Reading a nanobody interface, one side chain at a time

How does a binder grip a surface where greasy and polar groups sit side by side? Our target, a leucine rich repeat variant from Serinicoccus, offers helices and loops on which valine, methionine, proline and tryptophan mix with arginine and glutamine. Covering the nonpolar groups is rewarding, but a polar group stripped of its water needs a new partner.

The target sequence, possibly one domain of the protein, is: MSCVTFLTDEQRRRLHLAALDGTPVSTFRSPEVTGSTLRRLRALAQDPRPGIRASAAAHRHAPADLLHTLADDEDTRVRVALARNAWAGPDLLDRLAGDAAAAVRQWVAVHPAAPAQARKRLAQDEDPQVRAVLAMVTSSR

The starting binder, a 115-residue nanobody, is: QVQLQESGGGLVQAGGSLRLSCAASGSIFSDSWLTWYRQAPGKQREWVATMNEDGETMYASSVEGRFTLSRDNAKNTVYLQMNSLKPEDTAVYYCNLYDDGTMYWGQGTQVTVSS

Folding the sequences together gives this model.
């Protein structure tokens, strides 16, 4: 599978983390890419700032157990980041289809990996915008 | 207000290639997902491929390995490179932009693959 990007995933992550943390990017040296990436992701997921936790939720390499923990996060930005994660698996998306926030459910509705059971529930969603978004993206199937 | 314009469709023989373009006027694709859908005559619209705001790509299994998304931010344009085309790929191709509750659609471009 070929992925065309304008920055590498790691470069993008480092810029997002630096911006959220306030680290000056003008002196940015590429942080050493180490086997500690998973430890850093788990630490970011515990940060008191929701924007920082959202960066962990959006990470391509975040392990599934971490993503499922973040699905319980009180801040909607973190849960939206999960629903917008291109690498989110169908089990996580099915769980997020039941999220209390309509914004999260709308992003699940447009996510191509959303499983059929999630789409079935979203078709009956209480929020008319969730139903409209789903209808627009699934009418071709 | 965002307007989308598809181009690059046409007639091609099976095994051939085409590159579709989706050009946006107005907003840049910084917070949006851009998706290609296709609709064959008499059939429902189906998802083809999506690029998120970070440039990460997802593909329908029917096109994976044959179709490739790319983006040119300077031109506000996303491309769909379609290789190894099959008659089953014949459809009108639409680009769609979704930005947190708002959807924009292009007018579509016809792709016809002859056997």
């Amino acid at each position: 599978m070929s992925c065309v990007t304008f920055l590498t995933d790691e470069q993008r992550r480092r810029l997002h983390l630096a911006a959220l943390d306030g680290t000056p990017v003008s002196t940015f040296r590429s942080p050493e890419v180490t086997g500690s990436t998973l430890r850093r992701l788990r630490a970011l997921a515990q940060d008191p700032r929701p924007g920082i936790r959202a960066s962990a939720a959006a990470h391509r390499h975040a392990p599934a157990d971490l993503l499922h923990t973040l699905a319980d996060d009180e801040d909607t930005r973190v849960r939206v980041a999960l629903a917008r994660n291109a690498w989110a698996g169908p089990d996580l998306l099915d769980r997020l289809a039941g999220d209390a926030a309509a914004a999260v459910r709308q992003w699940v509705a447009v996510h191509p990996a959303a499983p059929a059971q999630a789409r079935k529930r979203l078709a009956q969603d209480e929020d008319p915008q969730v139903r409209a978004v789903l209808a627009m993206v699934t009418s071709s199937r | 207000q965002v307007q989308l314009q598809e181009s690059g469709g046409g007639l091609v023989q099976a095994g051939g290639s085409l590159r579709l373009s989706c050009a946006a006027s107005g907003s840049i694709f910084s917070d949006s997902w851009l998706t290609w859908y296709r609709q064959a005559p008499g059939k429902q619209r189906e998802w083809v491929a999506t690029m998120n705001e970070d440039g990460e790509t997802m593909y329908a299994s029917s096109v994976e390995g044959r179709f490739t998304l790319s983006r040119d931010n300077a031109k506000n344009t996303v491309y769909l490179q379609m290789n190894s085309l099959k008659p089953e790929d014949t459809a009108v191709y639409y680009c769609n932009l979704y930005d947190d509750g708002t959807m924009y659609w292009g007018q579509g471009t016809q792709v016809t693959v002859s056997s």

Residues are numbered sequentially along each chain, without an antibody numbering scheme. Every structure and effect described here comes from computational prediction, and none is measured. Each mutant is made from the best design so far and compared with it.

Q: The binder's Met58, in CDR2, rests against the target's Ala86 and Pro112. Is M58S predicted to be good or bad for binding?

A: Very bad. The model cannot place the mutant with confidence. Serine is short and polar, and probably leaves this nonpolar patch uncovered.

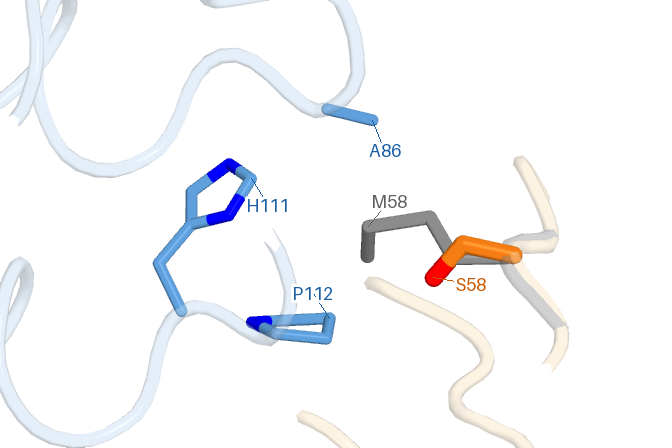
M58S overlaid on the earlier pose near target Ala86, His111 and Pro112, with the old side chain gray, the new one orange and target residues blue. Each close-up shows one of several predicted models, with close polar atoms joined by dashes; the text counts only contacts that most of the models share.

Q: The binder's Asp54, also in CDR2, just grazes the target's His16. Is D54N a predicted upgrade over the best design so far?

A: Yes, it's an upgrade, and we carry it forward. The pose shifts, and Asn54 has no consistent partner on the target. Removing a negative charge may matter, but the contacts do not explain the gain.

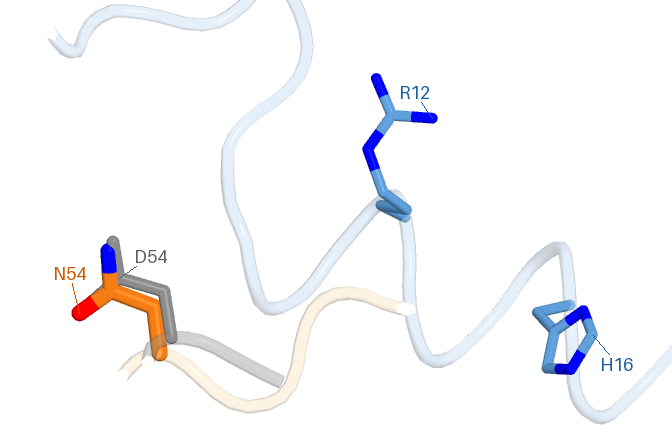
D54N with target Arg12 and His16.

Q: Return to the binder's Met58, lying on target Ala86 and Pro112. Would M58R leave predicted binding unaffected?

A: No, it drops sharply. Arg58 touches Ala86 and hydrogen-bonds to its backbone, and binder Gln39 gains contact with target Ser140, but position 58 no longer covers Pro112. The new contacts apparently cannot repay that loss.

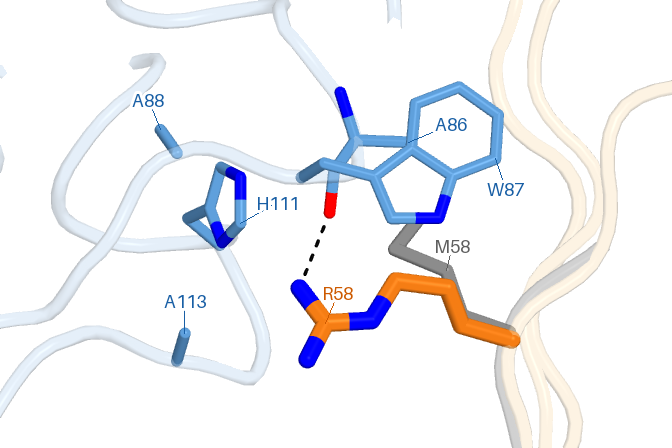
M58R near target Ala86, Trp87 and His111, with the old binder overlaid on the new pose.

Q: In CDR3, the binder's Met103 sits against target Met136 and Val137. Is M103N expected to bind more strongly or more weakly?

A: More weakly. The binder takes a different pose, in which Asn103 hydrogen-bonds to target Ser139. A small amide is probably a poor replacement for a greasy chain between hydrophobic neighbours.

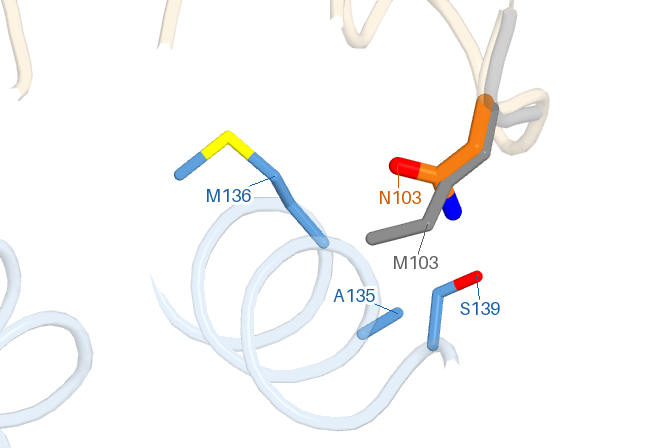
M103N near target Ala135, Met136 and Ser139, with the old binder overlaid on the new pose.

Q: Alanine is nonpolar, like the binder's Met103 on target Met136 and Val137. Is predicted binding preserved in M103A?

A: No, it is greatly reduced, and no reliable pose emerges. Taken with asparagine, this suggests that the position needs reach as well as nonpolar character.

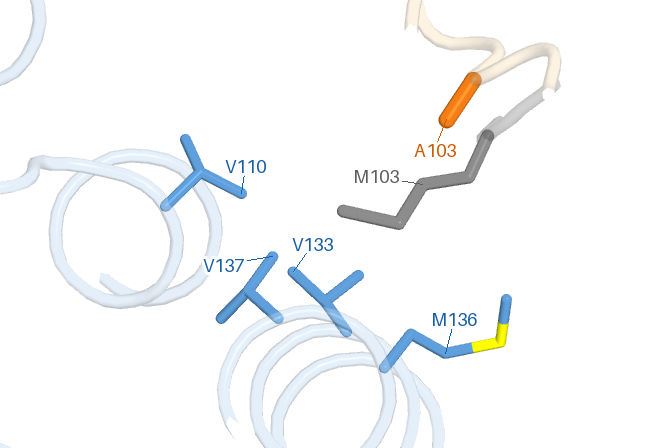
M103A overlaid on the earlier pose near target Val133, Met136 and Val137.

Q: The binder's Trp33, in CDR1, nestles against target Arg84, Trp107, Val110 and His111. Is W33H good or bad for modelled binding?

A: Very bad, and the model finds no convincing arrangement. Histidine is aromatic but smaller and more polar, so it probably cannot span these neighbours as the indole does.

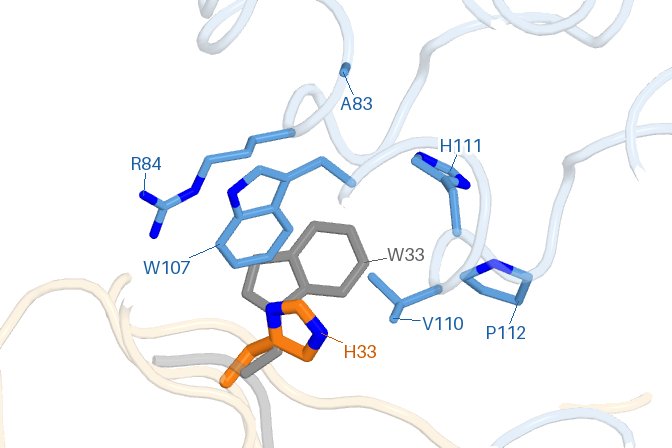
W33H overlaid on the earlier pose near target Arg84, Trp107, Val110 and His111.

Q: The binder's Met58 lies on a nonpolar patch, target Ala86 and Pro112. Is M58F a predicted upgrade?

A: No, it's a large downgrade, with no trustworthy pose. Being hydrophobic seems insufficient here. Methionine's slim, flexible chain may fit where a rigid ring cannot.

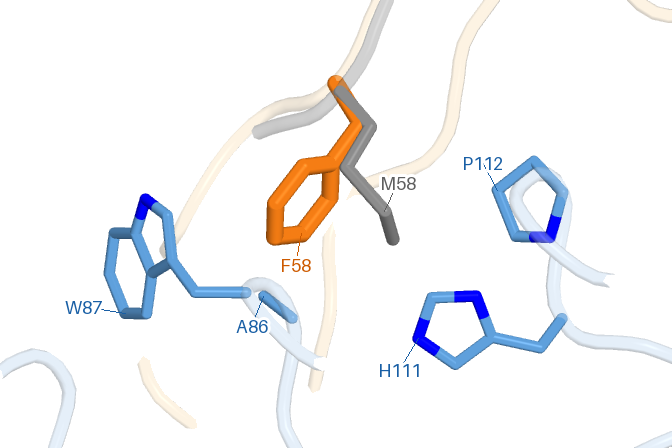
M58F overlaid on the earlier pose near target Ala86, Trp87 and Pro112.

Q: The binder's Thr50, in CDR2, only brushes target Pro112. Would T50I leave predicted binding unaffected?

A: No, it falls steeply. Ile50 meets target Trp107 and Val110, but in a shifted pose. The added bulk may displace the binder from a better fit, so a new hydrophobic contact need not be a gain.

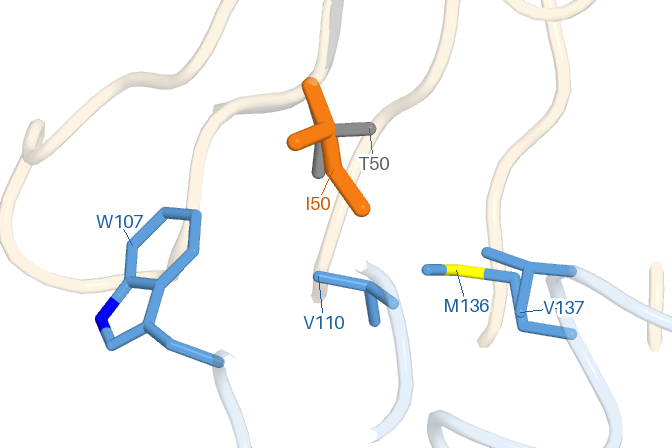
T50I near target Trp107 and Val110, with the old binder overlaid on the new pose.

Q: The binder's Asn52, in CDR2, makes only glancing contact with target Arg84 and Ala86. Is N52R predicted to be a stronger or weaker binder?

A: Neither, it is about on par, and we keep asparagine. Arg52 leans on Ala86 and hydrogen-bonds to the backbone of Arg84. The cost of bringing a positive charge near that arginine may cancel the benefit.

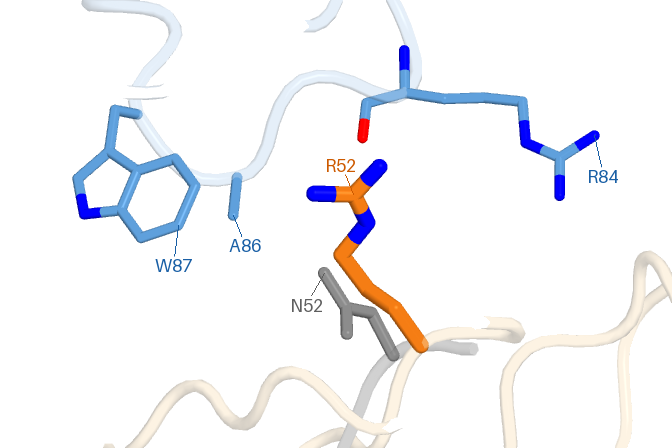
N52R with target Arg84, Ala86 and Trp87.

Q: The binder's Tyr98, in CDR3, hydrogen-bonds to target Gln106 and presses against Trp107, Val110 and Val133. Is predicted binding preserved in Y98F?

A: Preserved and improved, so the best design so far becomes D54N+Y98F. Phe98 keeps the nonpolar contacts and gives up the hydrogen bond. In such greasy surroundings, the hydroxyl may cost more to dehydrate than its bond returns.

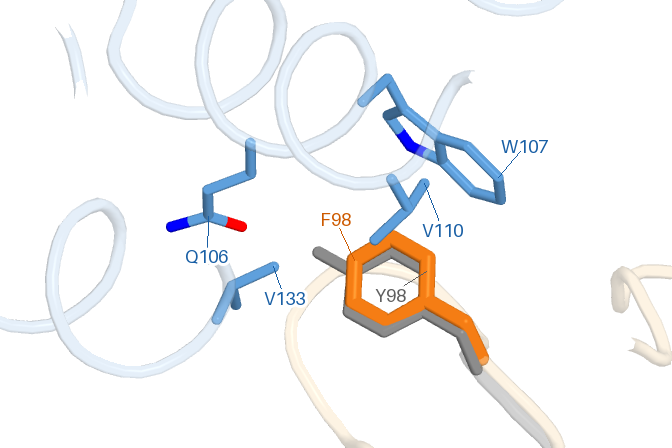
Y98F with target Gln106, Trp107, Val110 and Val133.

Q: In this new background, the binder's Met58 still touches target Ala86 and Pro112. Is M58R good or bad for predicted binding now?

A: Bad, though less severely than before. Arg58 lies against target Ala86 and Trp87 and again leaves Pro112. That repeated loss suggests that covering the proline is much of methionine's job.

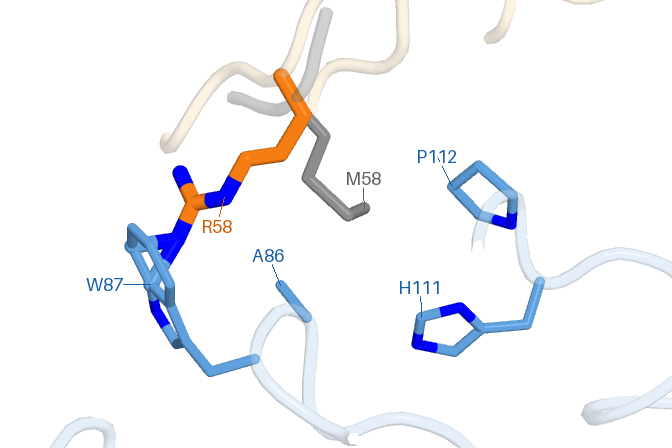
M58R with target Ala86, Trp87 and Pro112.

Q: The binder's Trp33 now contacts target Arg84, Trp107 and His111. Is W33T an expected upgrade?

A: No, it's a major downgrade, and the model is unsure where the binder sits. Threonine has no flat face to lay against these side chains and probably leaves a gap.

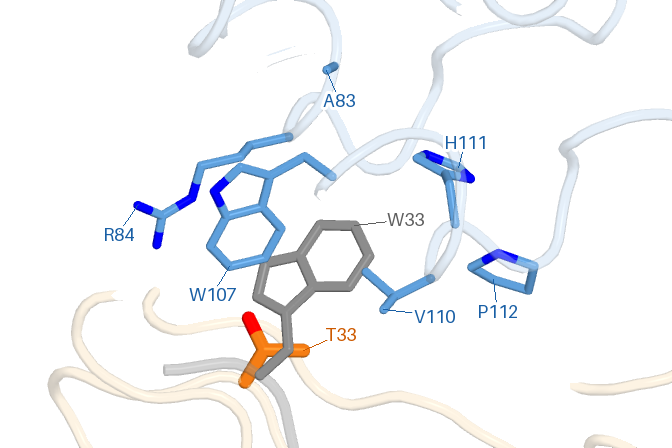
W33T overlaid on the earlier pose near target Arg84, Trp107 and His111.

Q: Tyrosine, like the binder's Trp33 among target Arg84, Trp107 and His111, is a large aromatic. Would W33Y leave modelled binding unaffected?

A: No, it drops a long way. Tyr33 touches target Arg84, Trp107 and Val110 and hydrogen-bonds to the Arg84 backbone, but loses His111. The contacts look respectable and only partly explain the fall; the breadth of the double ring probably matters.

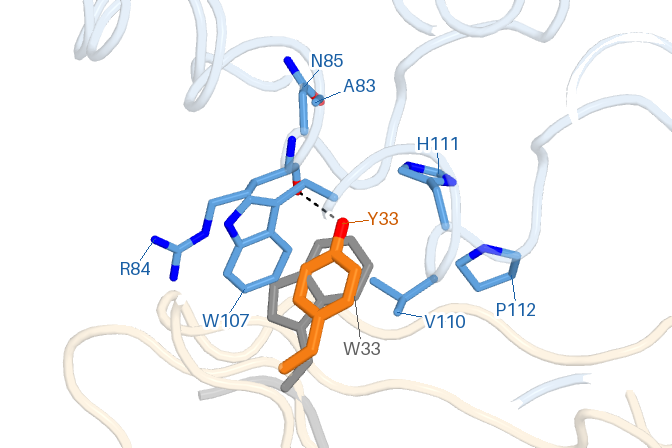
W33Y with target Arg84, Trp107, Val110 and His111.

Q: The binder's Phe98 is seated against target Trp107, Val110 and Val133. Is F98L computed to bind more strongly or more weakly?

A: Much more weakly, with no dependable pose. Leucine is greasy too, but smaller and branched. Since both tyrosine and phenylalanine settle here, the site seems to want a flat ring.

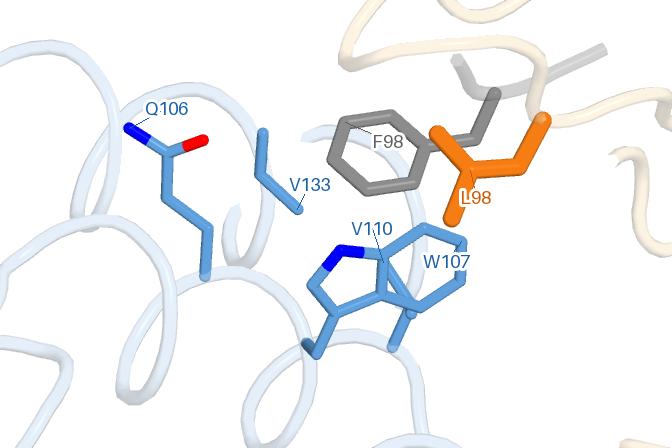
F98L with target Trp107, Val110 and Val133.

Q: The binder's Gly101, in CDR3, hydrogen-bonds through its backbone to target Gln129. Is predicted binding preserved in G101D?

A: Yes, essentially preserved, and glycine stays. Asp101 loses that bond and only skims target Gln106 and Gln129. Elsewhere, binder Glu56 meets target Trp87, and binder Asp100 forms a salt bridge with target Arg84. The gains and the loss may simply balance.

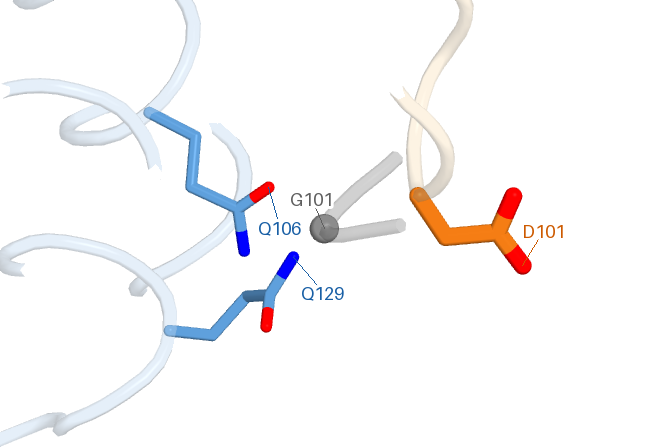
G101D with target Gln106 and Gln129.

Q: Consider a purely nonpolar replacement for the binder's Trp33, beside target Arg84, Trp107 and His111. Is W33V predicted to be good or bad for binding?

A: Very bad, and the placement becomes uncertain. Valine is probably too short to bridge these residues, however hydrophobic it is.

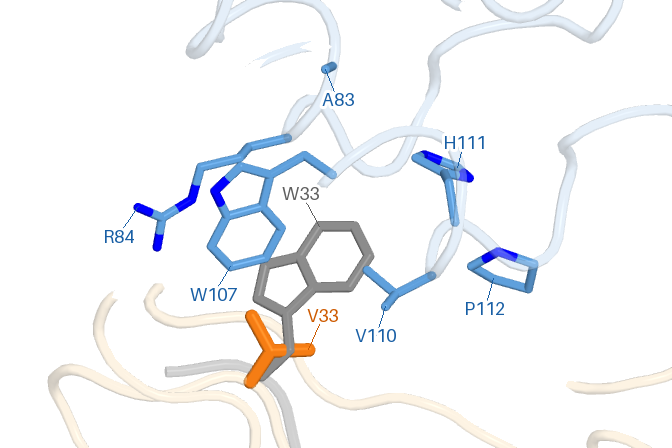
W33V overlaid on the earlier pose near target Arg84, Trp107 and His111.

Q: Glutamine is longer than valine and, like the binder's Trp33 against target Arg84, Trp107 and His111, carries an NH donor. Is W33Q a predicted upgrade?

A: No, it's a steep downgrade, without a credible pose. Length and a donor apparently cannot stand in for a broad aromatic surface.

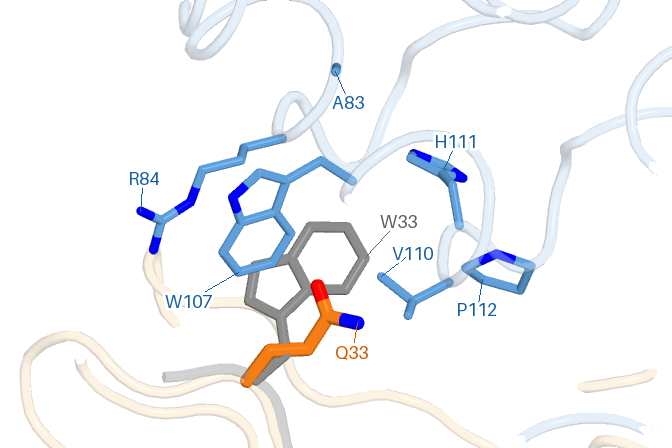
W33Q overlaid on the earlier pose near target Arg84, Trp107 and His111.

Q: The binder's Asn52 now makes only faint contact with target Ala86. Would N52F leave predicted binding unaffected?

A: No, it rises, and we keep the substitution. Phe52 covers target Ala86, His111 and Pro112, while binder Met58 gives up Ala86. Binder Glu56 also gains a salt bridge to target Arg60, a hydrogen bond to Trp87 and contact with Ala86. The neutral ring probably fills space that asparagine leaves open and arginine covers only partly, though the Glu56 contacts may contribute too.

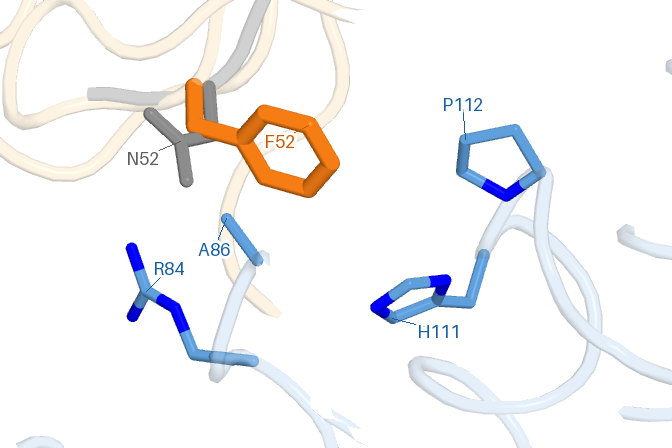
N52F with target Ala86, His111 and Pro112.

The best design overall is D54N+Y98F+N52F, with a confidently modelled interface and predicted binding far better than at the start.

Its sequence is: QVQLQESGGGLVQAGGSLRLSCAASGSIFSDSWLTWYRQAPGKQREWVATMFENGETMYASSVEGRFTLSRDNAKNTVYLQMNSLKPEDTAVYYCNLFDDGTMYWGQGTQVTVSS

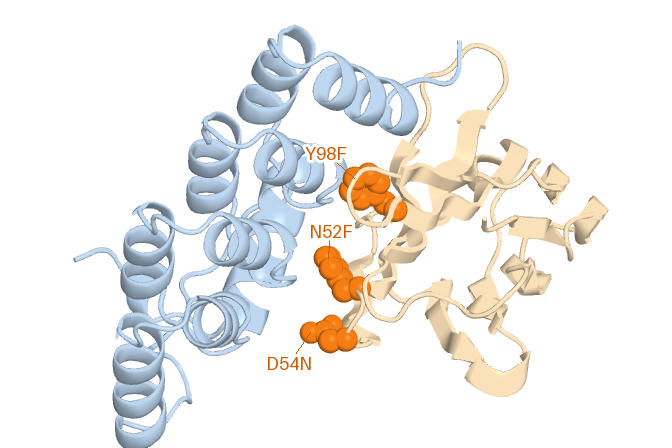
The final complex, with the target pale blue, the binder pale orange and the side chains that differ from the start as orange spheres.

So what does this target want? The predictions favor well-fitted aromatic rings on the binder: tryptophan at 33 against target Arg84, Trp107, Val110 and His111, phenylalanine at 98 against Trp107, Val110 and Val133, and phenylalanine at 52 over Ala86, His111 and Pro112. They favor long, flexible methionines at binder position 58, on target Pro112, and at 103, on target Met136 and Val137. Threonine at 50 and asparagine at 54 are also preferred, the latter for no clear reason.

Around this core, binder Glu53 and Glu56 pair with target Arg84 and Arg60, and framework residues Tyr37, Arg45, Trp47 and Trp105 extend the contact, although no mutant tests these directly. The predictions argue against shrinking the core side chains, putting a ring or an arginine at 58, adding bulk at 50, and trading close nonpolar packing for a hydrogen bond.